# Minibinder variants against a DUF4186 domain-containing protein

The target is a DUF4186 domain-containing protein with this sequence: MTKDEWYKQLFERLDNSKFRSSFHLKQKDIDYINEKGLDTIRQHAKEFIAKREAPAYIANDGKQTPMRGHPVFIAQHATATCCRDCIRKWHKMQPGKELSQVQQEYLVDVIMTWIQKEMERN

The starting minibinder is: NEPLGPMGLTKTEAREMMRLLRADLVAEMGKEAIINDPAVHRAYVRSMRSHFPGYEEQIREVYQELVN

The two are predicted to dock like this:
């Protein structure tokens, strides 16, 4: 399956989820993104994924990505990149191992793709 | 105004979002299995707890709506 086919199918699956499709950027999120710029937002997403998701073991794994605040947090819920169980289920990445750099870059790309789609709708 | 919980949601907001997740889980697992199969029920509860840590009362309430 090509990368384009994977992304198309992924975003169709996300659109069919009542939970995942309920997340949207609000005007304050859009204003924040426009103020900081997409390169800065990508850097924030890289830091959040590396710190909060990549470790092989996460103490209190029940602590989830907030549902309010930084636009990347909203995007993580919308793309099922918000916890290792979601990452396993939606992105087929094994739990119990540290995420590789390639895996982390993929998750960041998914997050940024969703953000760009949301920005285009507004 | 209800106070915010650990996820930055009021109890009312958390229940609303749980109902959306519940709809996805019912479609995936089946309502009868969630209620009657202990392994499926544990998977349902685990998913709810993963998404809504600190909202145990609301998780129970939203499950009970399904049973009733």
């Amino acid at each position: 399956m090509t990368k384009d086919e994977w992304y198309k199918q992924l975003f169709e699956r996300l659109d069919n989820s009542k939970f995942r499709s309920s997340f949207h950027l609000k005007q304050k999120d859009i204003d924040y993104i426009n103020e900081k710029g997409l390169d800065t937002i990508r850097q924030h997403a890289k830091e959040f994924i590396a710190k909060r998701e990549a470790p092989a073991y996460i103490a209190n794994d029940g602590k989830q990505t907030p549902m309010r605040g930084h636009p990347v947090f909203i995007a993580q819920h919308a793309t099922a990149t918000c916890c290792r169980d979601c990452i396993r289920k939606w992105h087929k990445m094994q739990p119990g191992k540290e995420l590789s750099q390639v895996q982390q870059e993929y998750l960041v790309d998914v997050i940024m793709t969703w953000i760009q789609k949301e920005m285009e709708r507004n | 105004n209800e106070p915010l919980g650990p996820m930055g949601l009021t109890k009312t907001e958390a229940r609303e979002m749980m109902r959306l997740l519940r709809a996805d889980l019912v479609a995936e697992m089946g309502k009868e299995a969630i209620i009657n199969d202990p392994a499926v029920h544990r998977a349902y509860v685990r998913s709810m707890r993963s998404h809504f840590p600190g909202y145990e009362e609301q998780i129970r309430e939203v499950y009970q709506e399904l049973v009733n």

All structures and binding outcomes here are computed predictions, not laboratory measurements.

Step 1. Changing binder glycine 8 to asparagine and leucine 21 to proline greatly reduces predicted affinity. Originally, Gly8's backbone hydrogen-bonds to target Arg68, and Leu21 rests against target Phe19. The variant cannot be placed reliably. Proline may disrupt the binder's first helix, but the loop change at position 8 could also matter.

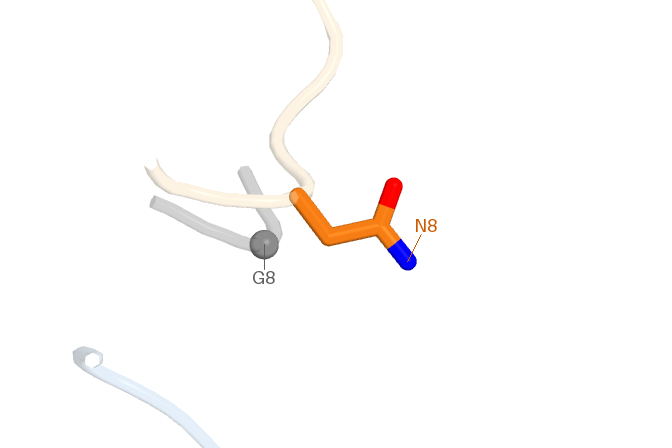
Glycine 8 (gray) to asparagine (orange), overlaid on the earlier pose, with no target residues (otherwise blue) near enough to draw. In every panel, a dashed line is a polar contact in that particular model; some don't hold up in repeat predictions, and the text doesn't count them.

Step 2. With glycine 8 to aspartate, leucine 9 to phenylalanine, histidine 51 to methionine and phenylalanine 52 to tyrosine, the binder's predicted hold is far weaker. Beforehand, Leu9 and Phe52 touch target Met67, His51 and Phe52 touch target Phe19, and His51 hydrogen-bonds to target Arg20. No dependable binding arrangement emerges, and no single change can be blamed.

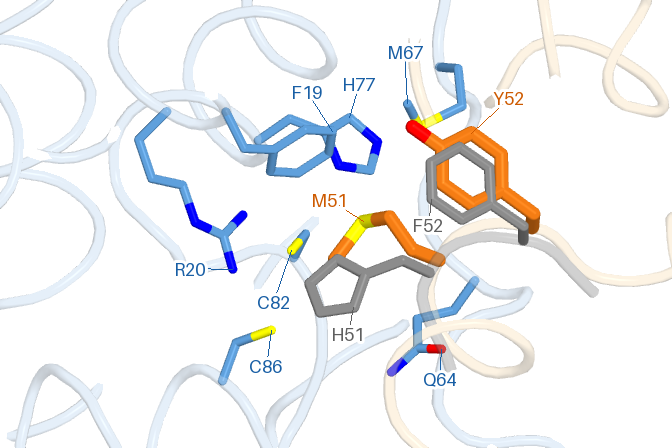
Histidine 51 to methionine and phenylalanine 52 to tyrosine, near target Phe19, Arg20 and Met67.

Step 3. Under histidine 51 to tyrosine and phenylalanine 52 to tryptophan, modelled affinity drops sharply. Both residues, at the end of the binder's third helix, keep their partners, while binder Pro53 shifts from target Gln64 to Lys63. The larger rings may fit poorly, though the contacts hardly explain the loss.

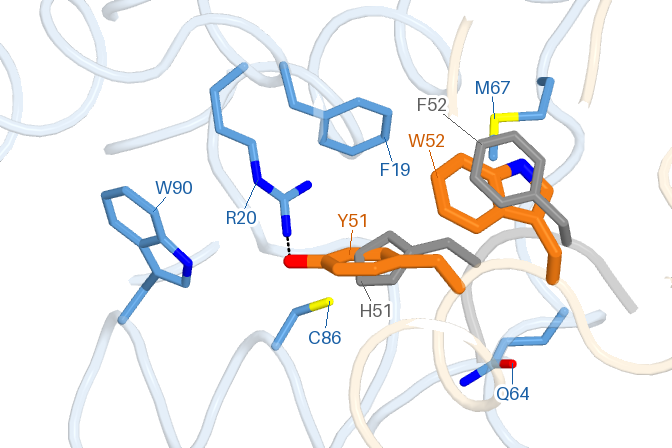
Histidine 51 to tyrosine and phenylalanine 52 to tryptophan, near target Phe19, Arg20, Met67 and Cys86.

Step 4. Changing aspartate 24 to glutamine and serine 50 to aspartate greatly reduces expected affinity. In the first helix, Asp24 hydrogen-bonds to target Ser17 and the backbone of target Lys18 and Phe19. A carboxylate suits such a site, where a target helix begins and exposes its amide groups. Ser50's backbone bonds to target Gln64. The variant's placement is uncertain, and either change could be responsible.

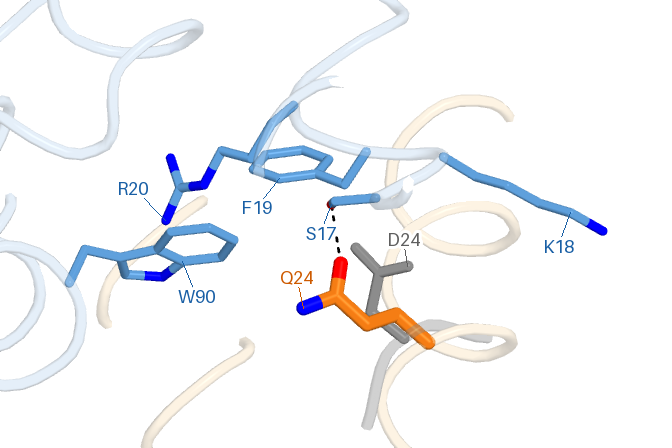
Aspartate 24 to glutamine, beside target Ser17, Lys18 and Phe19.

Step 5. In the variant with leucine 21 to isoleucine and aspartate 24 to glutamine, the predicted hold is far weaker. Again there is no trustworthy complex. Glutamine, longer and uncharged, may not reproduce Asp24's hydrogen bonds, although isoleucine could also disturb the fit against target Phe19.

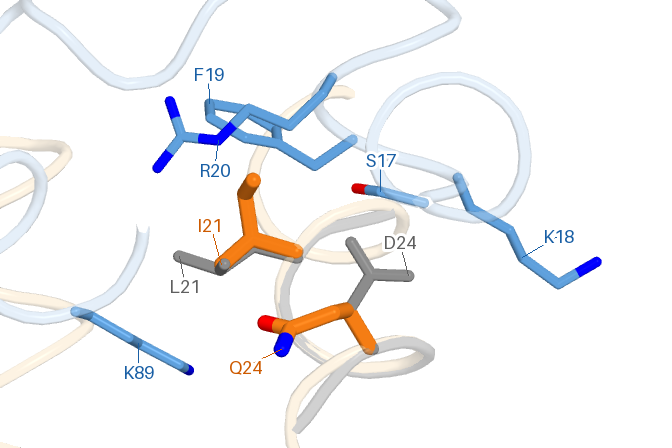
Aspartate 24 to glutamine and leucine 21 to isoleucine, overlaid on the earlier pose near target Ser17, Lys18 and Phe19.

Step 6. Under methionine 7 to serine, leucine 9 to valine, leucine 20 to lysine and aspartate 24 to glutamate, computed affinity falls steeply. Met7 lies against target Gln64 and Met67, whereas Ser7 only grazes Met67. Val9 keeps its partner, and Lys20 adds target Ser22. Glu24 gains a salt bridge to target Arg20 but loses the backbone bonds, and binder Ala23 leaves target Lys18. The new contacts apparently cannot offset the lost ones.

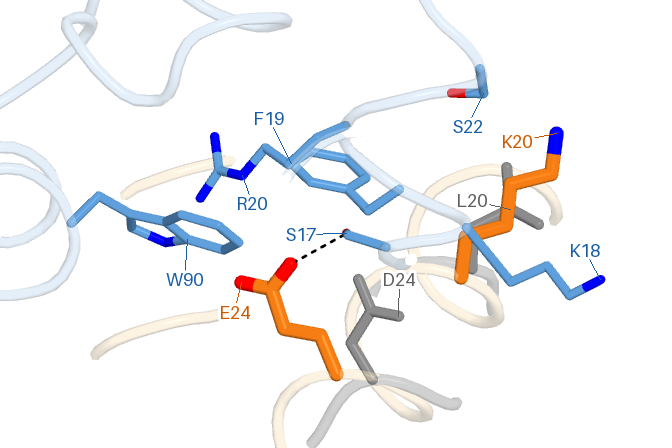
Aspartate 24 to glutamate and leucine 20 to lysine, near target Ser17, Lys18, Arg20 and Ser22.

Step 7. The aspartate 24 to serine substitution greatly reduces predicted affinity. Serine retains the hydrogen bonds but no longer nestles against target Ser17 and Lys18. Hydrogen bonding alone therefore seems insufficient: aspartate's shape, and perhaps its charge, also matter.

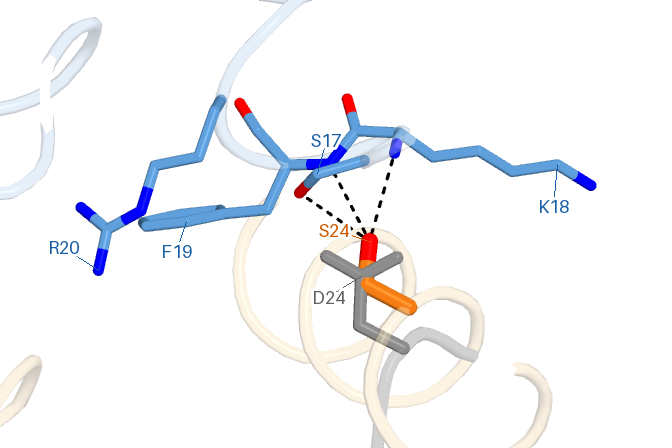
Aspartate 24 to serine, beside target Ser17, Lys18 and Phe19.

Step 8. With methionine 7 to glutamine and methionine 18 to glutamine, the binder's modelled hold is stronger. Gln7, in a loop, keeps target Met67 but loses Gln64, while binder position 18 has no lasting partner before or after. The contacts do not explain the gain. Both changes carry forward into the best design so far.

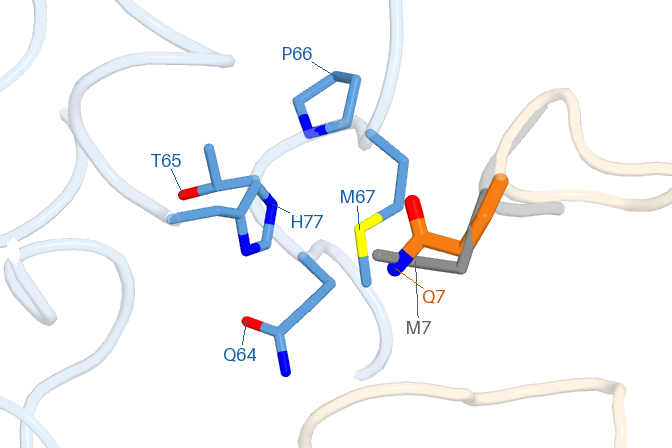
Methionine 7 to glutamine, along target Gln64 through Met67.

Step 9. Under glutamate 28 to leucine, predicted affinity goes down. Glu28, in the first helix, forms a salt bridge with target Lys89, while leucine finds no consistent partner. That loss probably outweighs a new hydrogen bond from binder Gln7 to the backbone of target Thr65.

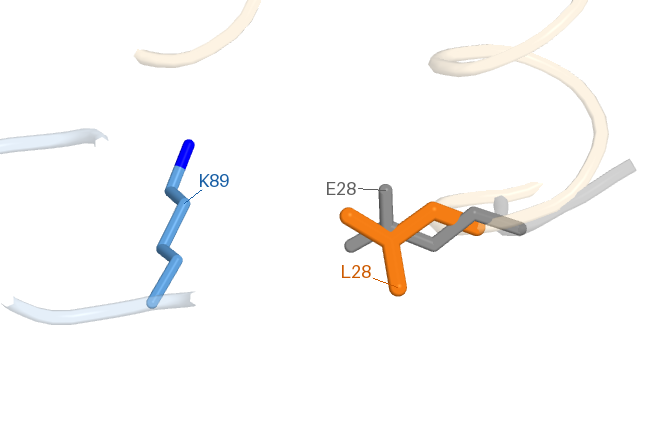
Glutamate 28 to leucine, beside target Lys89.

Step 10. The leucine 20 to methionine substitution reduces expected affinity. Methionine keeps leucine's contacts with target Lys18 and Phe19 and adds Ser22, so the contacts offer no clear cause. Leucine's branched, less flexible side chain may simply fit better.

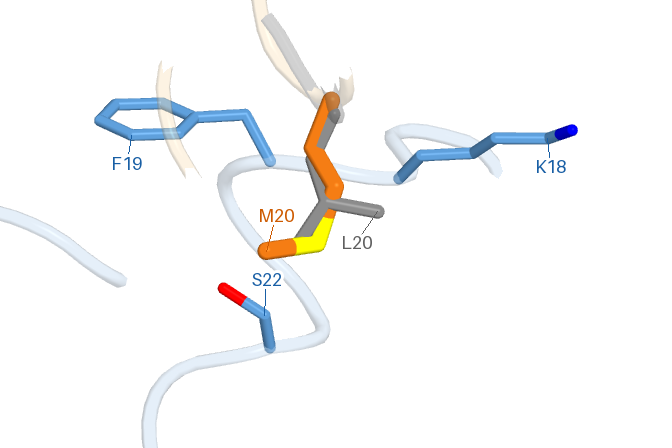
Leucine 20 to methionine, near target Lys18, Phe19 and Ser22.

Step 11. With glutamate 13 to aspartate and aspartate 24 to proline, the predicted hold is far weaker. The binder has no reliable position on the target. Shortening Glu13 could strain its salt bridge with target Arg68, while proline removes Asp24's hydrogen-bonding group and may bend the helix.

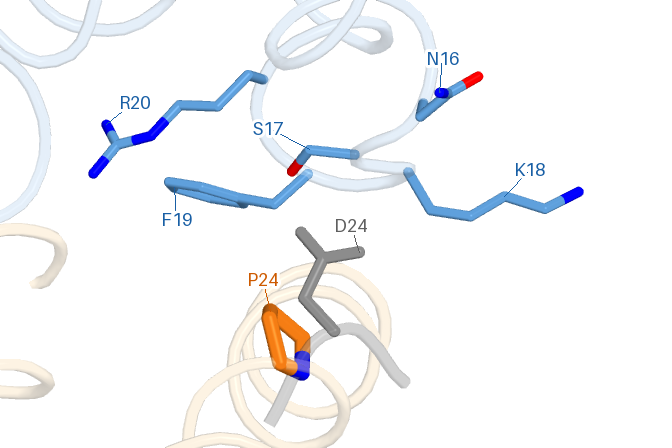
Aspartate 24 to proline, near target Asn16 through Arg20.

Step 12. Under serine 50 to phenylalanine, computed affinity goes down. In the best design so far, this third-helix serine only brushes target Gln64, and the new ring lies against target Cys83 instead. The added contact does not explain the decline, though a nonpolar ring may be ill suited to the polar residues nearby.

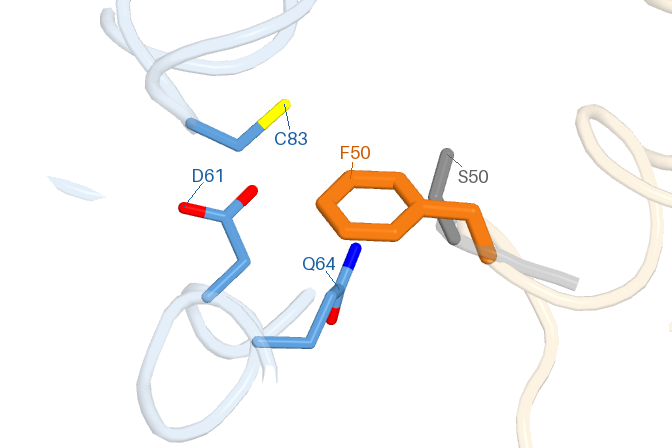
Serine 50 to phenylalanine, among target Asp61, Gln64 and Cys83.

Step 13. Changing leucine 20 to histidine and histidine 51 to methionine greatly reduces predicted affinity. His20 reaches target Ser22, as lysine and methionine do there. Met51 keeps target Phe19 and adds Met67, but loses the hydrogen bond to target Arg20. That loss plausibly contributes, although the two changes cannot be separated.

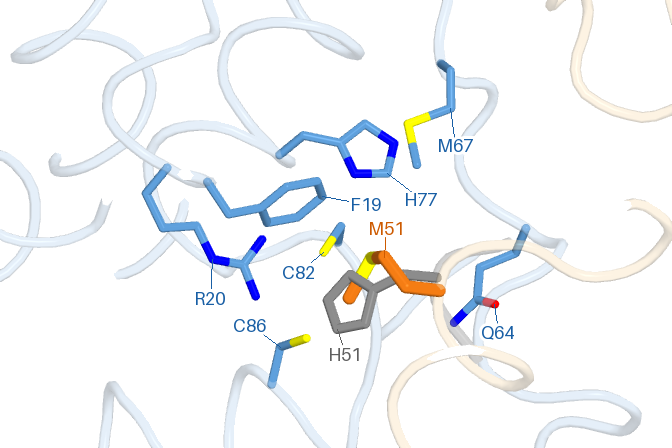
Histidine 51 to methionine, near target Phe19, Arg20 and Met67.

Step 14. In the methionine 17 to lysine variant, the modelled hold is stronger. Met17, in the first helix, sits against target Phe19, Phe23 and Met67. Lysine keeps Phe23 and hydrogen-bonds to the side chain and backbone of target Ser22, suggesting that a hydrocarbon stem with a polar tip suits this spot. Binder Gln7 also gains bonds to the backbone of target Thr65 and Met67. This becomes the best design so far.

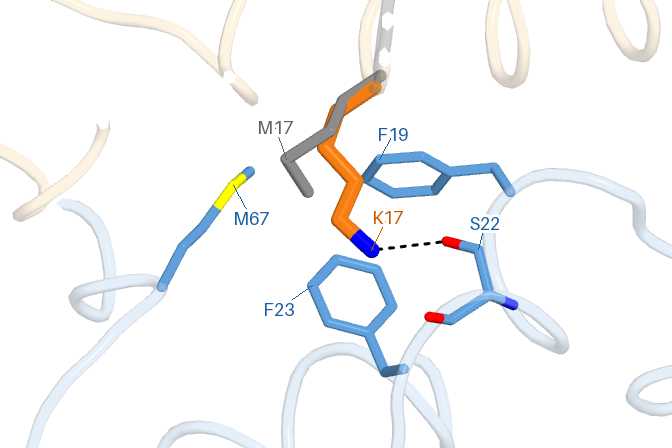
Methionine 17 to lysine, among target Phe19, Ser22, Phe23 and Met67.

Step 15. Under aspartate 24 to proline alone, expected affinity drops sharply. No credible complex is predicted, even with Glu13 intact. Proline cannot supply aspartate's bonds to target Ser17, Lys18 and Phe19, and probably distorts the binder's helix too.

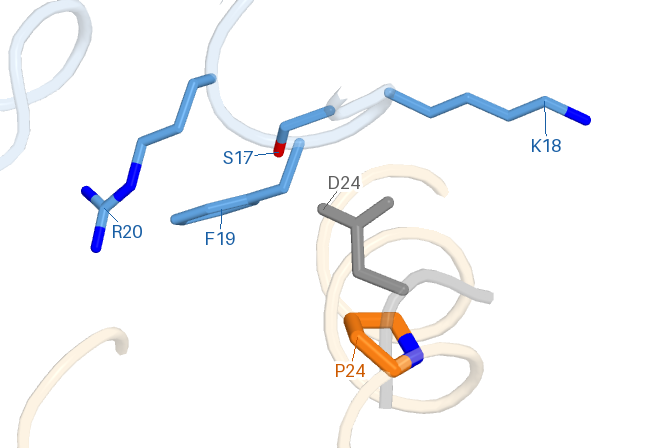
Aspartate 24 to proline, beside target Ser17 through Arg20.

Step 16. The glutamate 28 to arginine substitution greatly reduces predicted affinity. The salt bridge gives way to a positive charge beside target Lys89. Repulsion on top of lost attraction would explain why this costs more than leucine does in step 9.

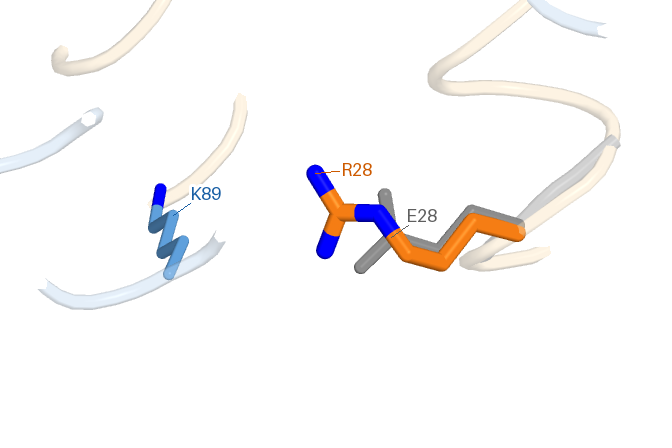
Glutamate 28 to arginine, beside target Lys89.

Step 17. With proline 3 to glutamate, glutamine 7 to methionine, serine 50 to arginine and glutamine 58 to glutamate, the computed hold is stronger. Where Ser50 offers a backbone bond to target Gln64, Arg50 forms salt bridges with target Asp61 and Asp85, bonds to Asp61's backbone and touches Cys83. Met7 trades the bond to target Thr65 for contact with Pro66 and keeps its backbone pairing with Met67. Binder positions 3 and 58 make no sustained contact. Arginine's match to the acidic patch is a plausible cause, but it is not tested alone. All four changes enter the best design so far.

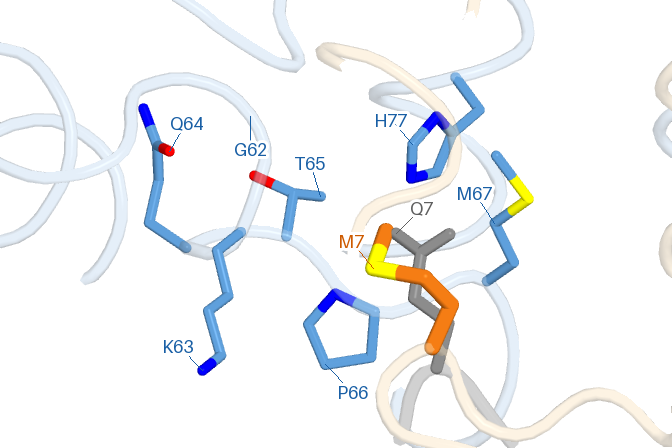
Glutamine 7 to methionine, near target Thr65, Pro66 and Met67.

Step 18. Under glycine 8 to serine, leucine 9 to phenylalanine, leucine 21 to tyrosine and glutamate 28 to lysine, predicted affinity falls steeply. Ser8 loses the backbone bond to target Arg68, which Phe9 now touches. Tyr21 stays on target Phe19, but Lys28 forfeits the salt bridge. Binder Met7 also loses its backbone pairing with target Met67, and binder His51 leaves Phe19. The charge reversal echoes step 16, though several changes may contribute.

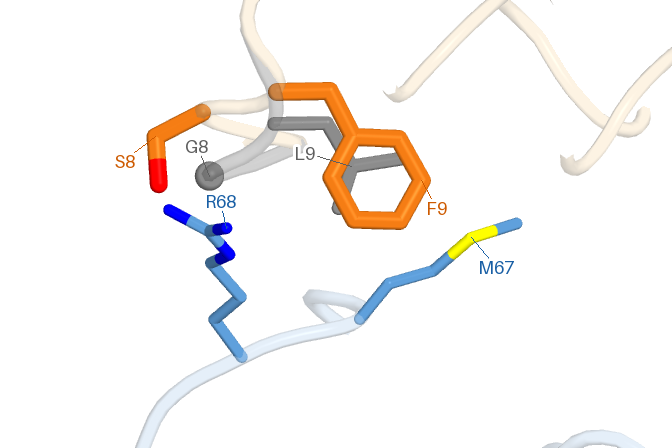
Leucine 9 to phenylalanine and glycine 8 to serine, near target Met67 and Arg68.

The best design overall comes from step 17 and is predicted to bind far better than the start. It carries Glu3, Lys17, Gln18, Arg50 and Glu58, with methionine restored at position 7: NEELGPMGLTKTEAREKQRLLRADLVAEMGKEAIINDPAVHRAYVRSMRRHFPGYEEEIREVYQELVN

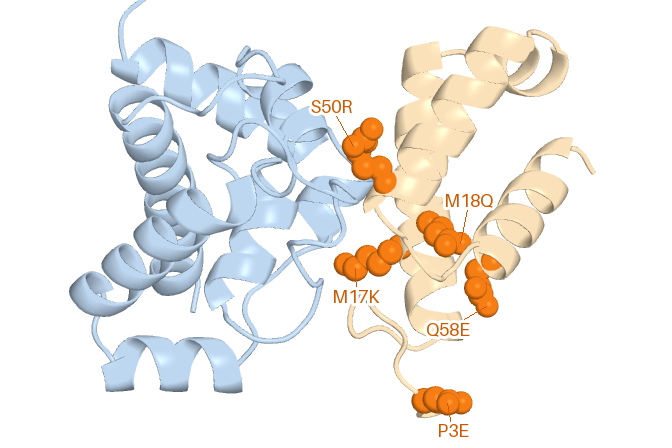
The final complex, with the target pale blue, the binder pale orange and side chains that differ from the start as orange spheres.

The predictions favor a binder that covers target Phe19 with Leu20, Leu21, His51 and Phe52, and target Met67 with Met7, Leu9 and Phe52. Around that largely nonpolar center, they favor well-matched polar groups. Single changes support aspartate at binder position 24 against target Ser17 through Phe19, glutamate at 28 opposite target Lys89, and lysine at 17 reaching target Ser22. Combined changes give less certain support to arginine at 50 by target Asp61 and Asp85, histidine at 51 bonding to target Arg20, and Gly8 and Glu13 engaging target Arg68.

The predictions disfavor replacing binder Asp24, putting proline in the first helix, removing or reversing the charge at 28, and placing methionine at 20, phenylalanine at 50 or larger rings at 51 and 52 together.